Swapping side chains on a nanobody against a Bacteroidota nucleotidyltransferase domain-containing protein

The target is a nucleotidyltransferase domain-containing protein from Bacteroidota: MDTATREYLLAKKEKVSKQFKKVMQELYGERLAKVILYGSYARGDFHEESDIDFLVVLNDESINTFREVKFVNEQINKIVLEWSMAISFVPMNIKRFEKAKTPLLHFIRKEGKIL

The starting binder is a nanobody, numbered sequentially along its chain: EVQLVESGGGQVETGGSLRLSCQASGSISSILDMAWFRQRPGKEREFVATIFIDDDSATYGSSVKGRFTISRDNAKSTVYLQMNSLKPEDTAVYYCYAFLRGGESWGQGTQVTVSS

Predicted starting complex, target first:
Amino acid sequence: MDTATREYLLAKKEKVSKQFKKVMQELYGERLAKVILYGSYARGDFHEESDIDFLVVLNDESINTFREVKFVNEQINKIVLEWSMAISFVPMNIKRFEKAKTPLLHFIRKEGKIL
Amino acid sequence: EVQLVESGGGQVETGGSLRLSCQASGSISSILDMAWFRQRPGKEREFVATIFIDDDSATYGSSVKGRFTISRDNAKSTVYLQMNSLKPEDTAVYYCYAFLRGGESWGQGTQVTVSS
């Protein structure tokens, strides 16, 4: 991927990240604890076909991932279609975010960026 | 479909300023952002700046931040690149670009030459 395309994608990623956070705030309200960017866009080693990876931390005691995906899917797809940038949405309750020791959370704690 | 017409290129001395213009026509309501790219002699293309139509927020390439400003005039569907403190390294062909739903459009380019 050439340097011009990389810098332009970073500019669009910033716009998409702000819009994604705003949409999450609107959908979740007080349930929303944090939105965290992780993965290749957080590290800087993304390619043109890379997803923008977001972890969405919710204040709930427990969540059902499938239900949360269904809840947000239409609004996320609108962002994807508007900007031609793929989005990965991963919901997690705050207790798991703070305490779980999974490989995914290891990398998010190391490289993630709170939005 | 969107057509882009650039103007404002030319020669200027080091430390000088130039203002590039890009006028968009056609299906301009579909435009999401307008940007400038440049290609220096013997170099790969570089991202210069973009402006997002919905809120006029702007983002700049690292090589021009602080010296260049992108702006637009909504009434004329025109985007500007104000280039200050120009250096010989800014010598390039500058291309206007529009990103829109389902596509993109490029201008033909305008030459900027910065003499020492």
């Amino acid at each position: 991927m050439d340097t011009a395309t990389r810098e332009y994608l970073l500019a669009k990623k910033e716009k998409v990240s702000k819009q994604f956070k705003k949409v999450m705030q609107e959908l979740y309200g007080e349930r929303l604890a944090k939105v965290i960017l992780y993965g290749s866009y957080a590290r800087g080693d993304f390619h043109e076909e890379s997803d923008i990876d977001f972890l969405v931390v919710l204040n709930d005691e427990s969540i059902n991932t499938f239900r949360e995906v269904k809840f947000v899917n239409e609004q996320i797809n609108k962002i994807v279609l508007e900007w031609s940038m793929a989005i990965s949405f991963v919901p997690m309750n705050i207790k798991r975010f703070e305490k779980a020791k999974t490989p995914l959370l290891h990398f998010i704690r190391k490289e993630g960026k709170i939005l | 479909e969107v057509q882009l017409v650039e103007s404002g290129g030319g020669q200027v001395e080091t430390g000088g300023s130039l203002r590039l213009s890009c006028q968009a026509s056609g299906s301009i309501s579909s435009i999401l952002d307008m940007a400038w790219f440049r290609q220096r002699p013997g170099k790969e293309r570089e991202f210069v700046a973009t402006i997002f139509i919905d809120d006029d927020s702007a983002t700049y390439g690292s090589s021009v931040k602080g010296r260049f400003t992108i702006s637009r005039d909504n009434a004329k569907s025109t985007v500007y690149l104000q280039m200050n403190s120009l250096k010989p390294e800014d010598t390039a062909v500058y291309y206007c670009y529009a990103f829109l739903r389902g596509g993109e459009s490029w201008g033909q380019g305008t030459q900027v030459t910065v003499s020492s």

All structures and binding effects here are predictions from computer models, not measurements.

1. What does D55E/R101N do to the starting design? The binder's D55, in CDR2, forms a salt bridge with target K15, and R101, in CDR3, forms one with target E82. Prediction: The pair is strongly deleterious. The model cannot place this variant reliably. One swap lengthens an acid and the other removes a positive charge, and either could be responsible.

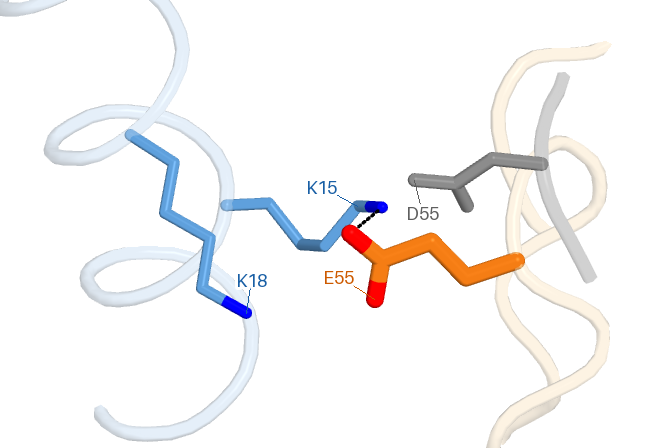
D55E near target K15 and K18, with the old side chain gray, the new one orange and target residues blue. Here and below, any dashes link polar atoms that lie close in one sampled model; some don't hold up in repeat predictions, and the text doesn't count them.

2. How does D54E fare? D54 is the other CDR2 acid paired with target K15. Prediction: This swap is strongly deleterious, and the binding mode becomes uncertain. Glutamate keeps the charge but adds a carbon, so the loop may depend on aspartate's shorter reach.

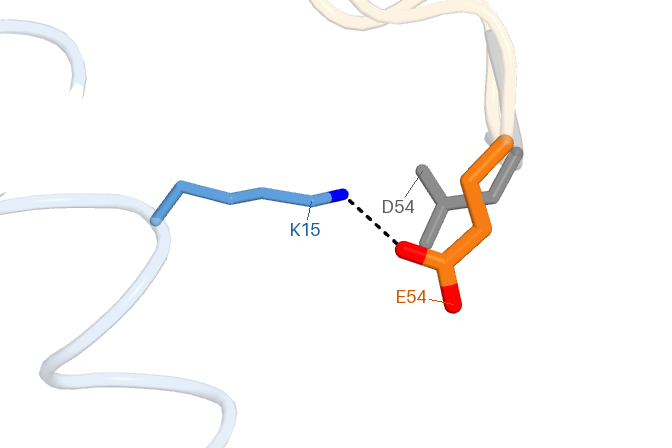
D54E beside target K15.

3. What happens with S57T/F99Q? S57 in CDR2 only grazes target K15, while F99 in CDR3 rests against target K12, W83 and S84. Prediction: Together they are deleterious. T57 remains peripheral, and Q99 trades the ring's packing for a hydrogen bond to K12. Elsewhere, binder T50 and S62 gain contacts with target Y8 and E7, while binder F37 loses target A4. The missing ring is a plausible cause, though this variant cannot separate the swaps.

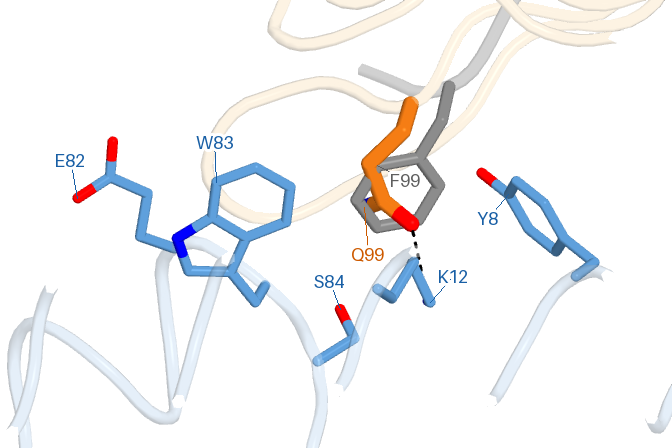
F99Q among target Y8, K12, E82, W83 and S84.

4. What about D33I in CDR1? D33 lies against target Y8 and hydrogen-bonds to it. Prediction: Isoleucine is deleterious here. It touches target Y8, K12 and W83 but cannot keep the hydrogen bond. Binder Y97 picks up a bond to Y8, while F99 loses contact with K12. The added nonpolar surface apparently does not make up for a small polar side chain.

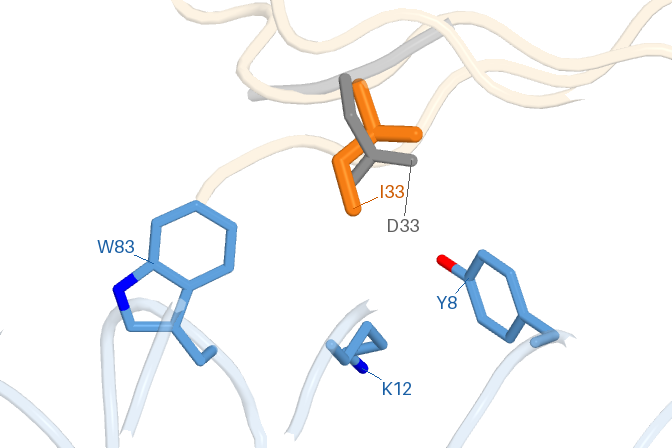
D33I with target Y8, K12 and W83.

5. How does F99M compare? It replaces the ring lying on target K12, W83 and S84 with a flexible, nonpolar chain. Prediction: The effect is deleterious. No dependable complex emerges, but the result suggests that this patch favors a flat aromatic face over hydrophobicity alone.

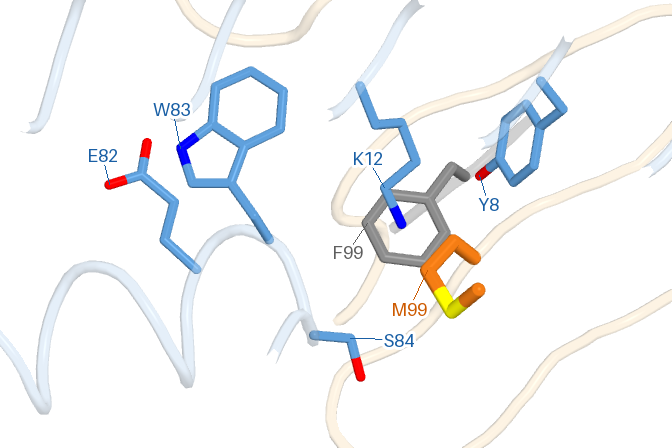
F99M near target Y8, K12, E82, W83 and S84.

6. What does F52A do? F52, in CDR2, sits against target K15 and W83. Prediction: Alanine is strongly deleterious, leaving the binder's placement unresolved. A methyl group probably cannot cover the lysine's carbon chain and the tryptophan as the ring does.

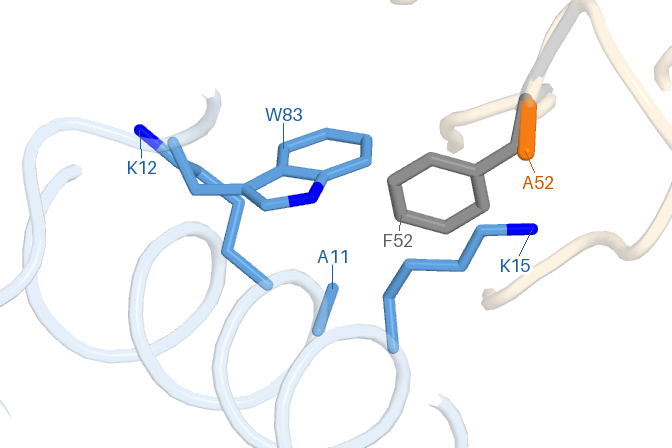
F52A laid onto the earlier design's pose, with target A11, K12, K15 and W83.

7. How does CDR3 respond to F99L/R101Y? F99 covers target K12, W83 and S84, and R101 pairs with target E82. Prediction: A strongly deleterious combination. Without a trustworthy structure, the new contacts are unknown. The result fits a need for the ring at 99, but the swap at 101 may contribute too.

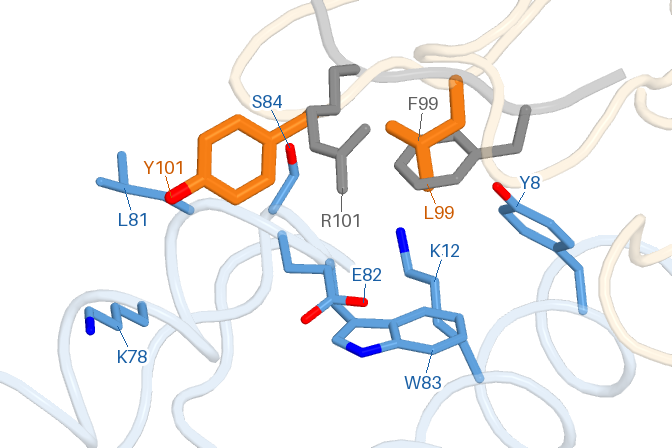
F99L/R101Y with target Y8, K12, K78, L81, E82, W83 and S84.

8. What comes of D55E/Y97M? D55 pairs with target K15, and Y97 in CDR3 leans on target Y8. Prediction: This variant is strongly deleterious, with no settled binding mode. Both variants containing D55E fare badly, but each carries a second swap, here the loss of a ring, so the glutamate's own effect remains unknown.

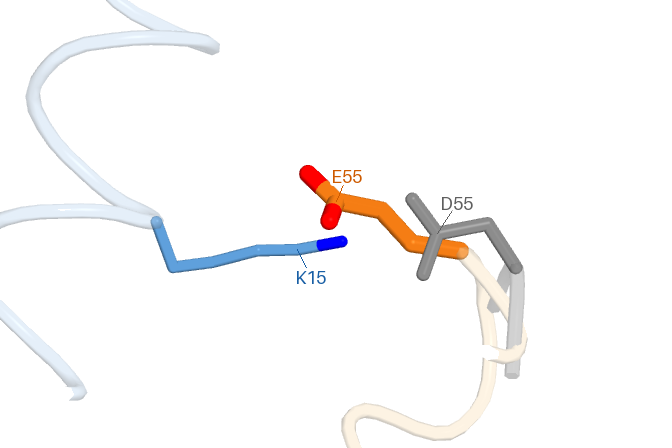
D55E laid onto the earlier design's pose, beside target K15.

9. What is the effect of D33N? The aspartate both touches and hydrogen-bonds to target Y8. Prediction: Asparagine is beneficial, and this variant becomes the current lead. N33 keeps the hydrogen bond, though the packing against Y8 drops away. The contacts do not explain the gain. One possibility is that a neutral amide costs less to shield from water than a charged acid.

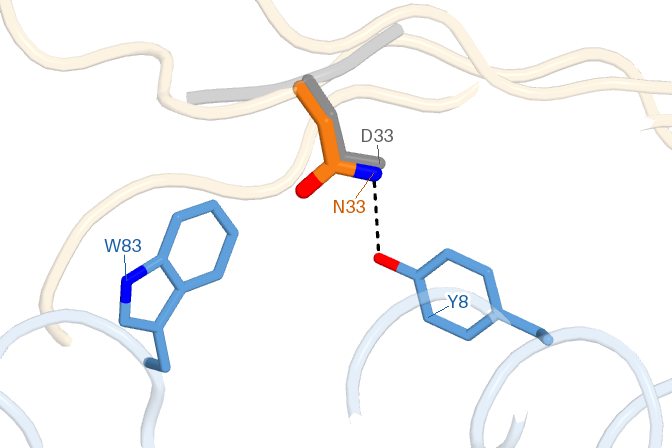
D33N with target Y8 and W83.

10. What does R101P change? In the current lead, R101 only brushes target E82. Prediction: The swap is neutral and is not kept. Proline settles against E82, and binder Y97 gains a hydrogen bond to target Y8. The arginine's charge seems dispensable in this background.

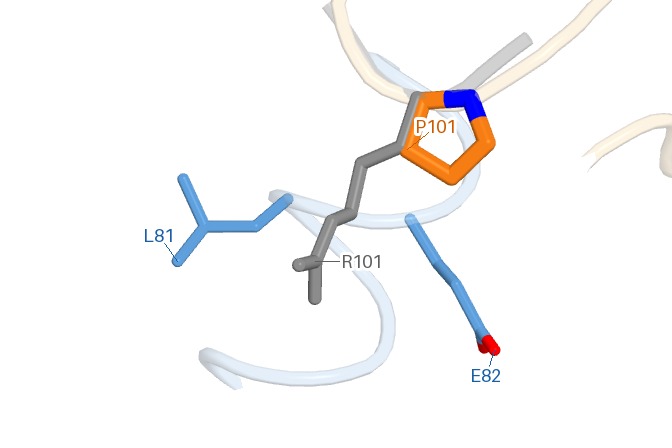
R101P beside target L81 and E82.

11. How about T59I? T59, in CDR2, rests on target A11. Prediction: This one is beneficial and joins D33N in the current lead. I59 keeps A11 and also reaches target E14. The larger nonpolar side chain probably covers more of the helix, including the carbon portion of the glutamate.

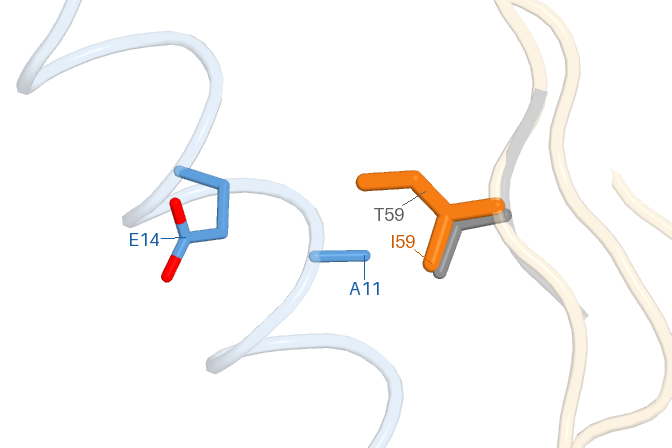
T59I with target A11 and E14.

12. What follows from F99R? In the current lead, F99 lies on target K12 and W83. Prediction: Arginine is strongly deleterious. It hydrogen-bonds to target S84 but brings a positive charge close to K12. Repulsion likely adds to the cost of losing the ring.

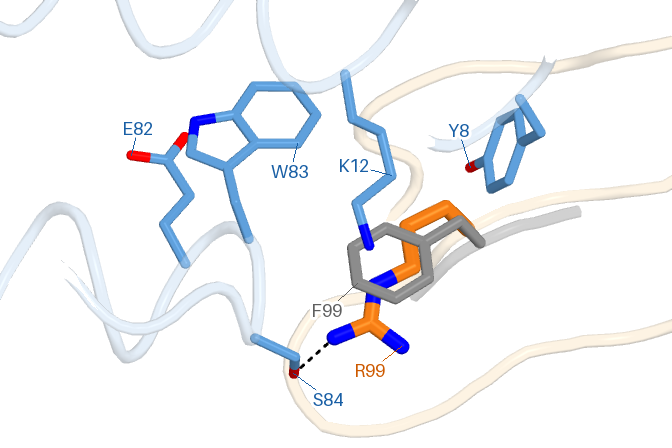
F99R among target Y8, K12, E82, W83 and S84.

13. Where does I59Y leave the design? I59 contacts target A11 and E14. Prediction: Tyrosine is neutral, so isoleucine stays. Y59 keeps both contacts and hydrogen-bonds to target K18, while binder F52 gains contact with target K12. Covering A11 and E14 seems to be what counts, and the extra bond may merely replace bonds to water.

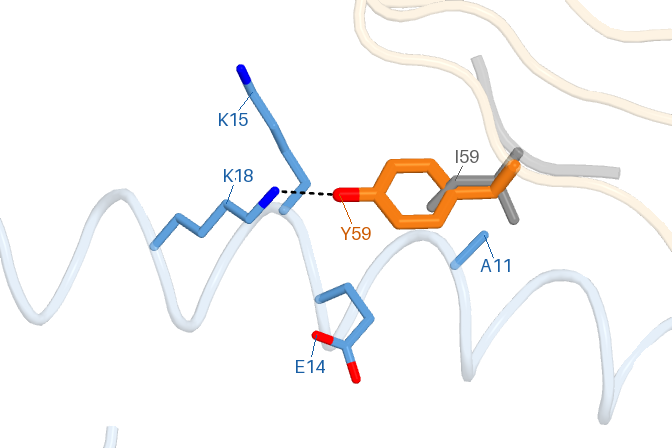
I59Y with target A11, E14, K15 and K18.

14. What does Y97V do? Y97 sets its ring against target Y8. Prediction: The outcome is strongly deleterious, and the model finds no convincing arrangement. Valine is probably too short to replace the contact between the rings.

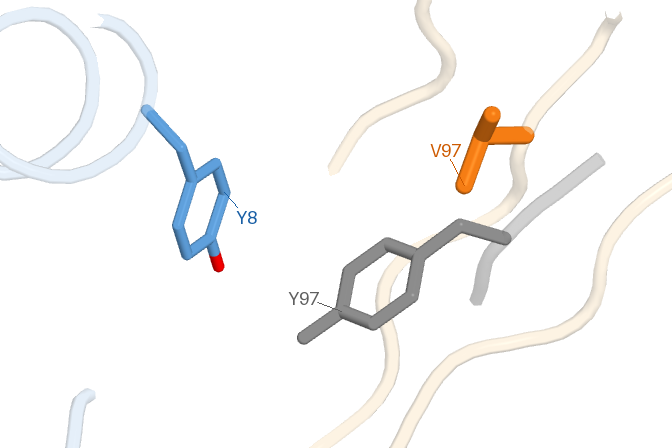
Y97V beside target Y8.

15. How does N33F perform? N33 hydrogen-bonds to target Y8. Prediction: Phenylalanine is strongly deleterious here, and the docking is uncertain. The ring cannot make that bond and may crowd the site. Along with D33I, this points to a position suited to small polar residues.

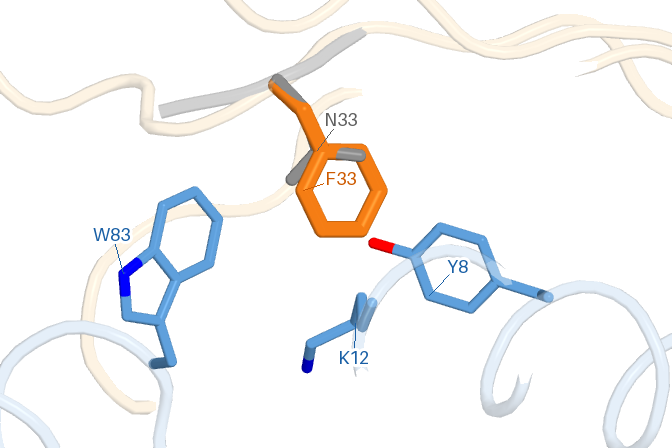
N33F laid onto the earlier design's pose, with target Y8, K12 and W83.

16. What happens with S57I/L100R? S57 skims target K15, and L100 in CDR3 has no lasting contact with the target. Prediction: The pair is beneficial, and both swaps enter the current lead. I57 just reaches target K18, and R100 still makes no consistent contact. Elsewhere, the backbone of binder S62 hydrogen-bonds to target E7, and Y97 bonds to target Y8. The gain may be indirect, but those bonds have also appeared in variants that did not improve, and neither swap can be credited alone.

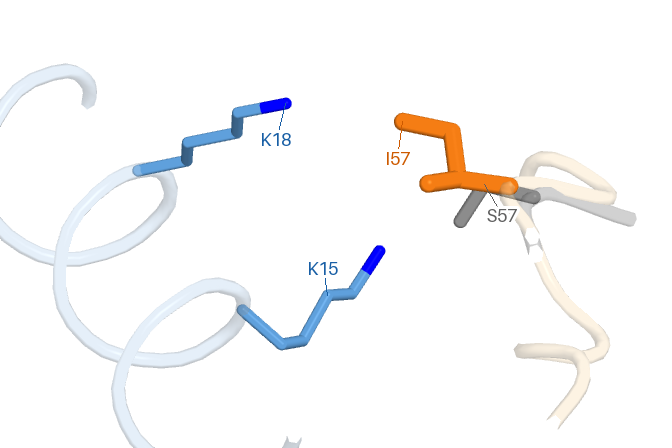
S57I near target K15 and K18.

17. What about Y97I/R101L? Y97 now both touches and hydrogen-bonds to target Y8, while R101 lies along target L81 and E82. Prediction: These swaps are strongly deleterious together, and yield no reliable complex. Given the results for Y97V and R101P, the lost ring is the likelier cause, though it is not isolated here.

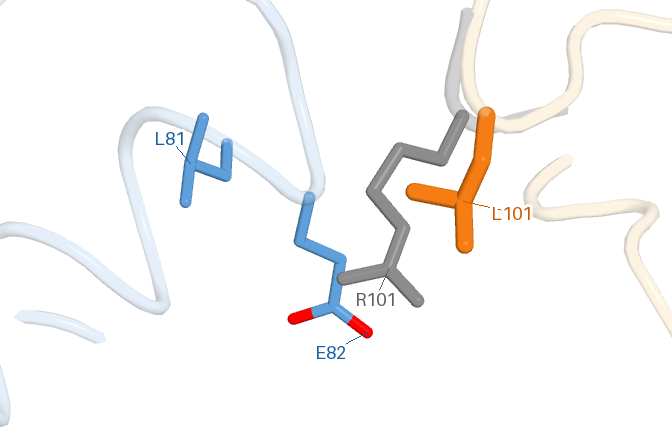
R101L laid onto the earlier design's pose, with target L81 and E82.

18. Does G103V make a difference? G103, in CDR3, has no regular partner on the target. Prediction: Valine is deleterious. It makes no lasting contact either, so the interface offers no explanation. Glycine may allow a backbone shape that a branched residue resists.

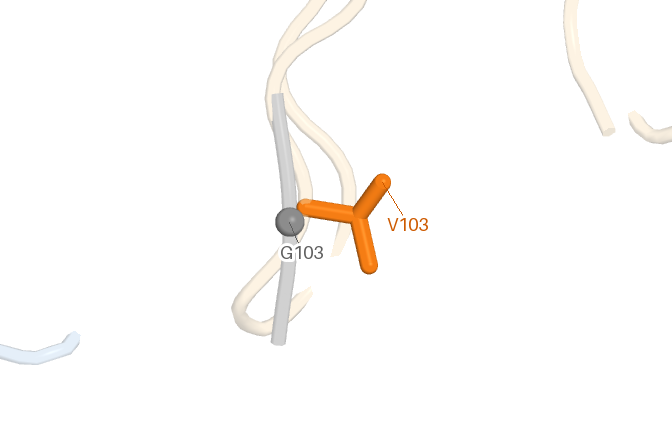
G103V, with no target residue close enough to be drawn.

19. How does Y97F compare? It removes the hydroxyl from a residue that rests on target Y8 and hydrogen-bonds to it. Prediction: The change is neutral, and tyrosine is retained. F97 loses the bond but keeps the packing. Since every variant without a ring here fares badly, the ring appears to matter more than the hydroxyl.

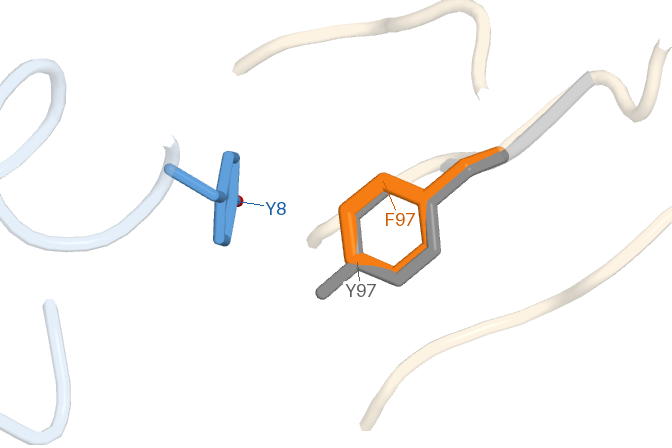
Y97F beside target Y8.

The best design overall carries D33N/S57I/T59I/L100R and is predicted to bind far better than the start, with a confidently modelled interface: EVQLVESGGGQVETGGSLRLSCQASGSISSILNMAWFRQRPGKEREFVATIFIDDDIAIYGSSVKGRFTISRDNAKSTVYLQMNSLKPEDTAVYYCYAFRRGGESWGQGTQVTVSS

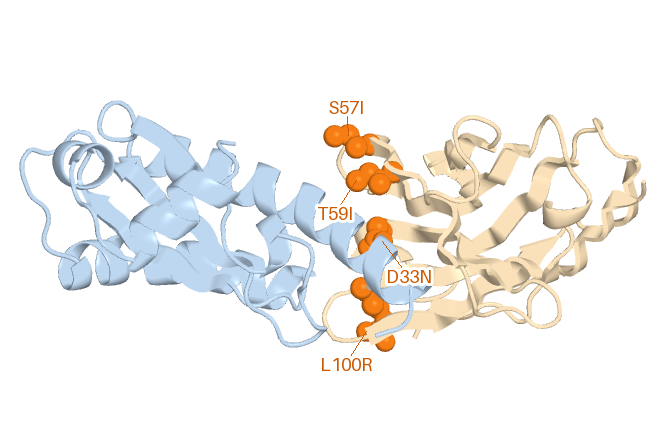
The whole final complex, with the target pale blue, the binder pale orange and side chains that differ from the start as orange spheres.

So what does this target want from a binder? The predictions favor aromatic rings on its largely helical surface: F52 against target K15 and W83, F99 against target K12 and W83, and tyrosine or phenylalanine at 97 against target Y8. Framework residues F37, R45 and F47 cover the target's A4, E7 and Y8 patch, S62 bonds to target E7, and L32 meets target E82 and W83, though none of these binder positions was varied.

Among the other contacts, the predictions favor a small, neutral hydrogen-bonding residue at 33 facing target Y8, and a side chain at 59 large enough to span target A11 and E14. Aspartates at 54 and 55 pair with target K15, with firmer evidence for 54. I57 and R100 are favored as a pair, while position 101 tolerates proline in place of its charge.

The predictions argue against removing the rings at 52, 97 or 99, placing a positive charge at 99 beside target K12, putting a bulky nonpolar residue at 33, lengthening D54, or replacing G103 with valine.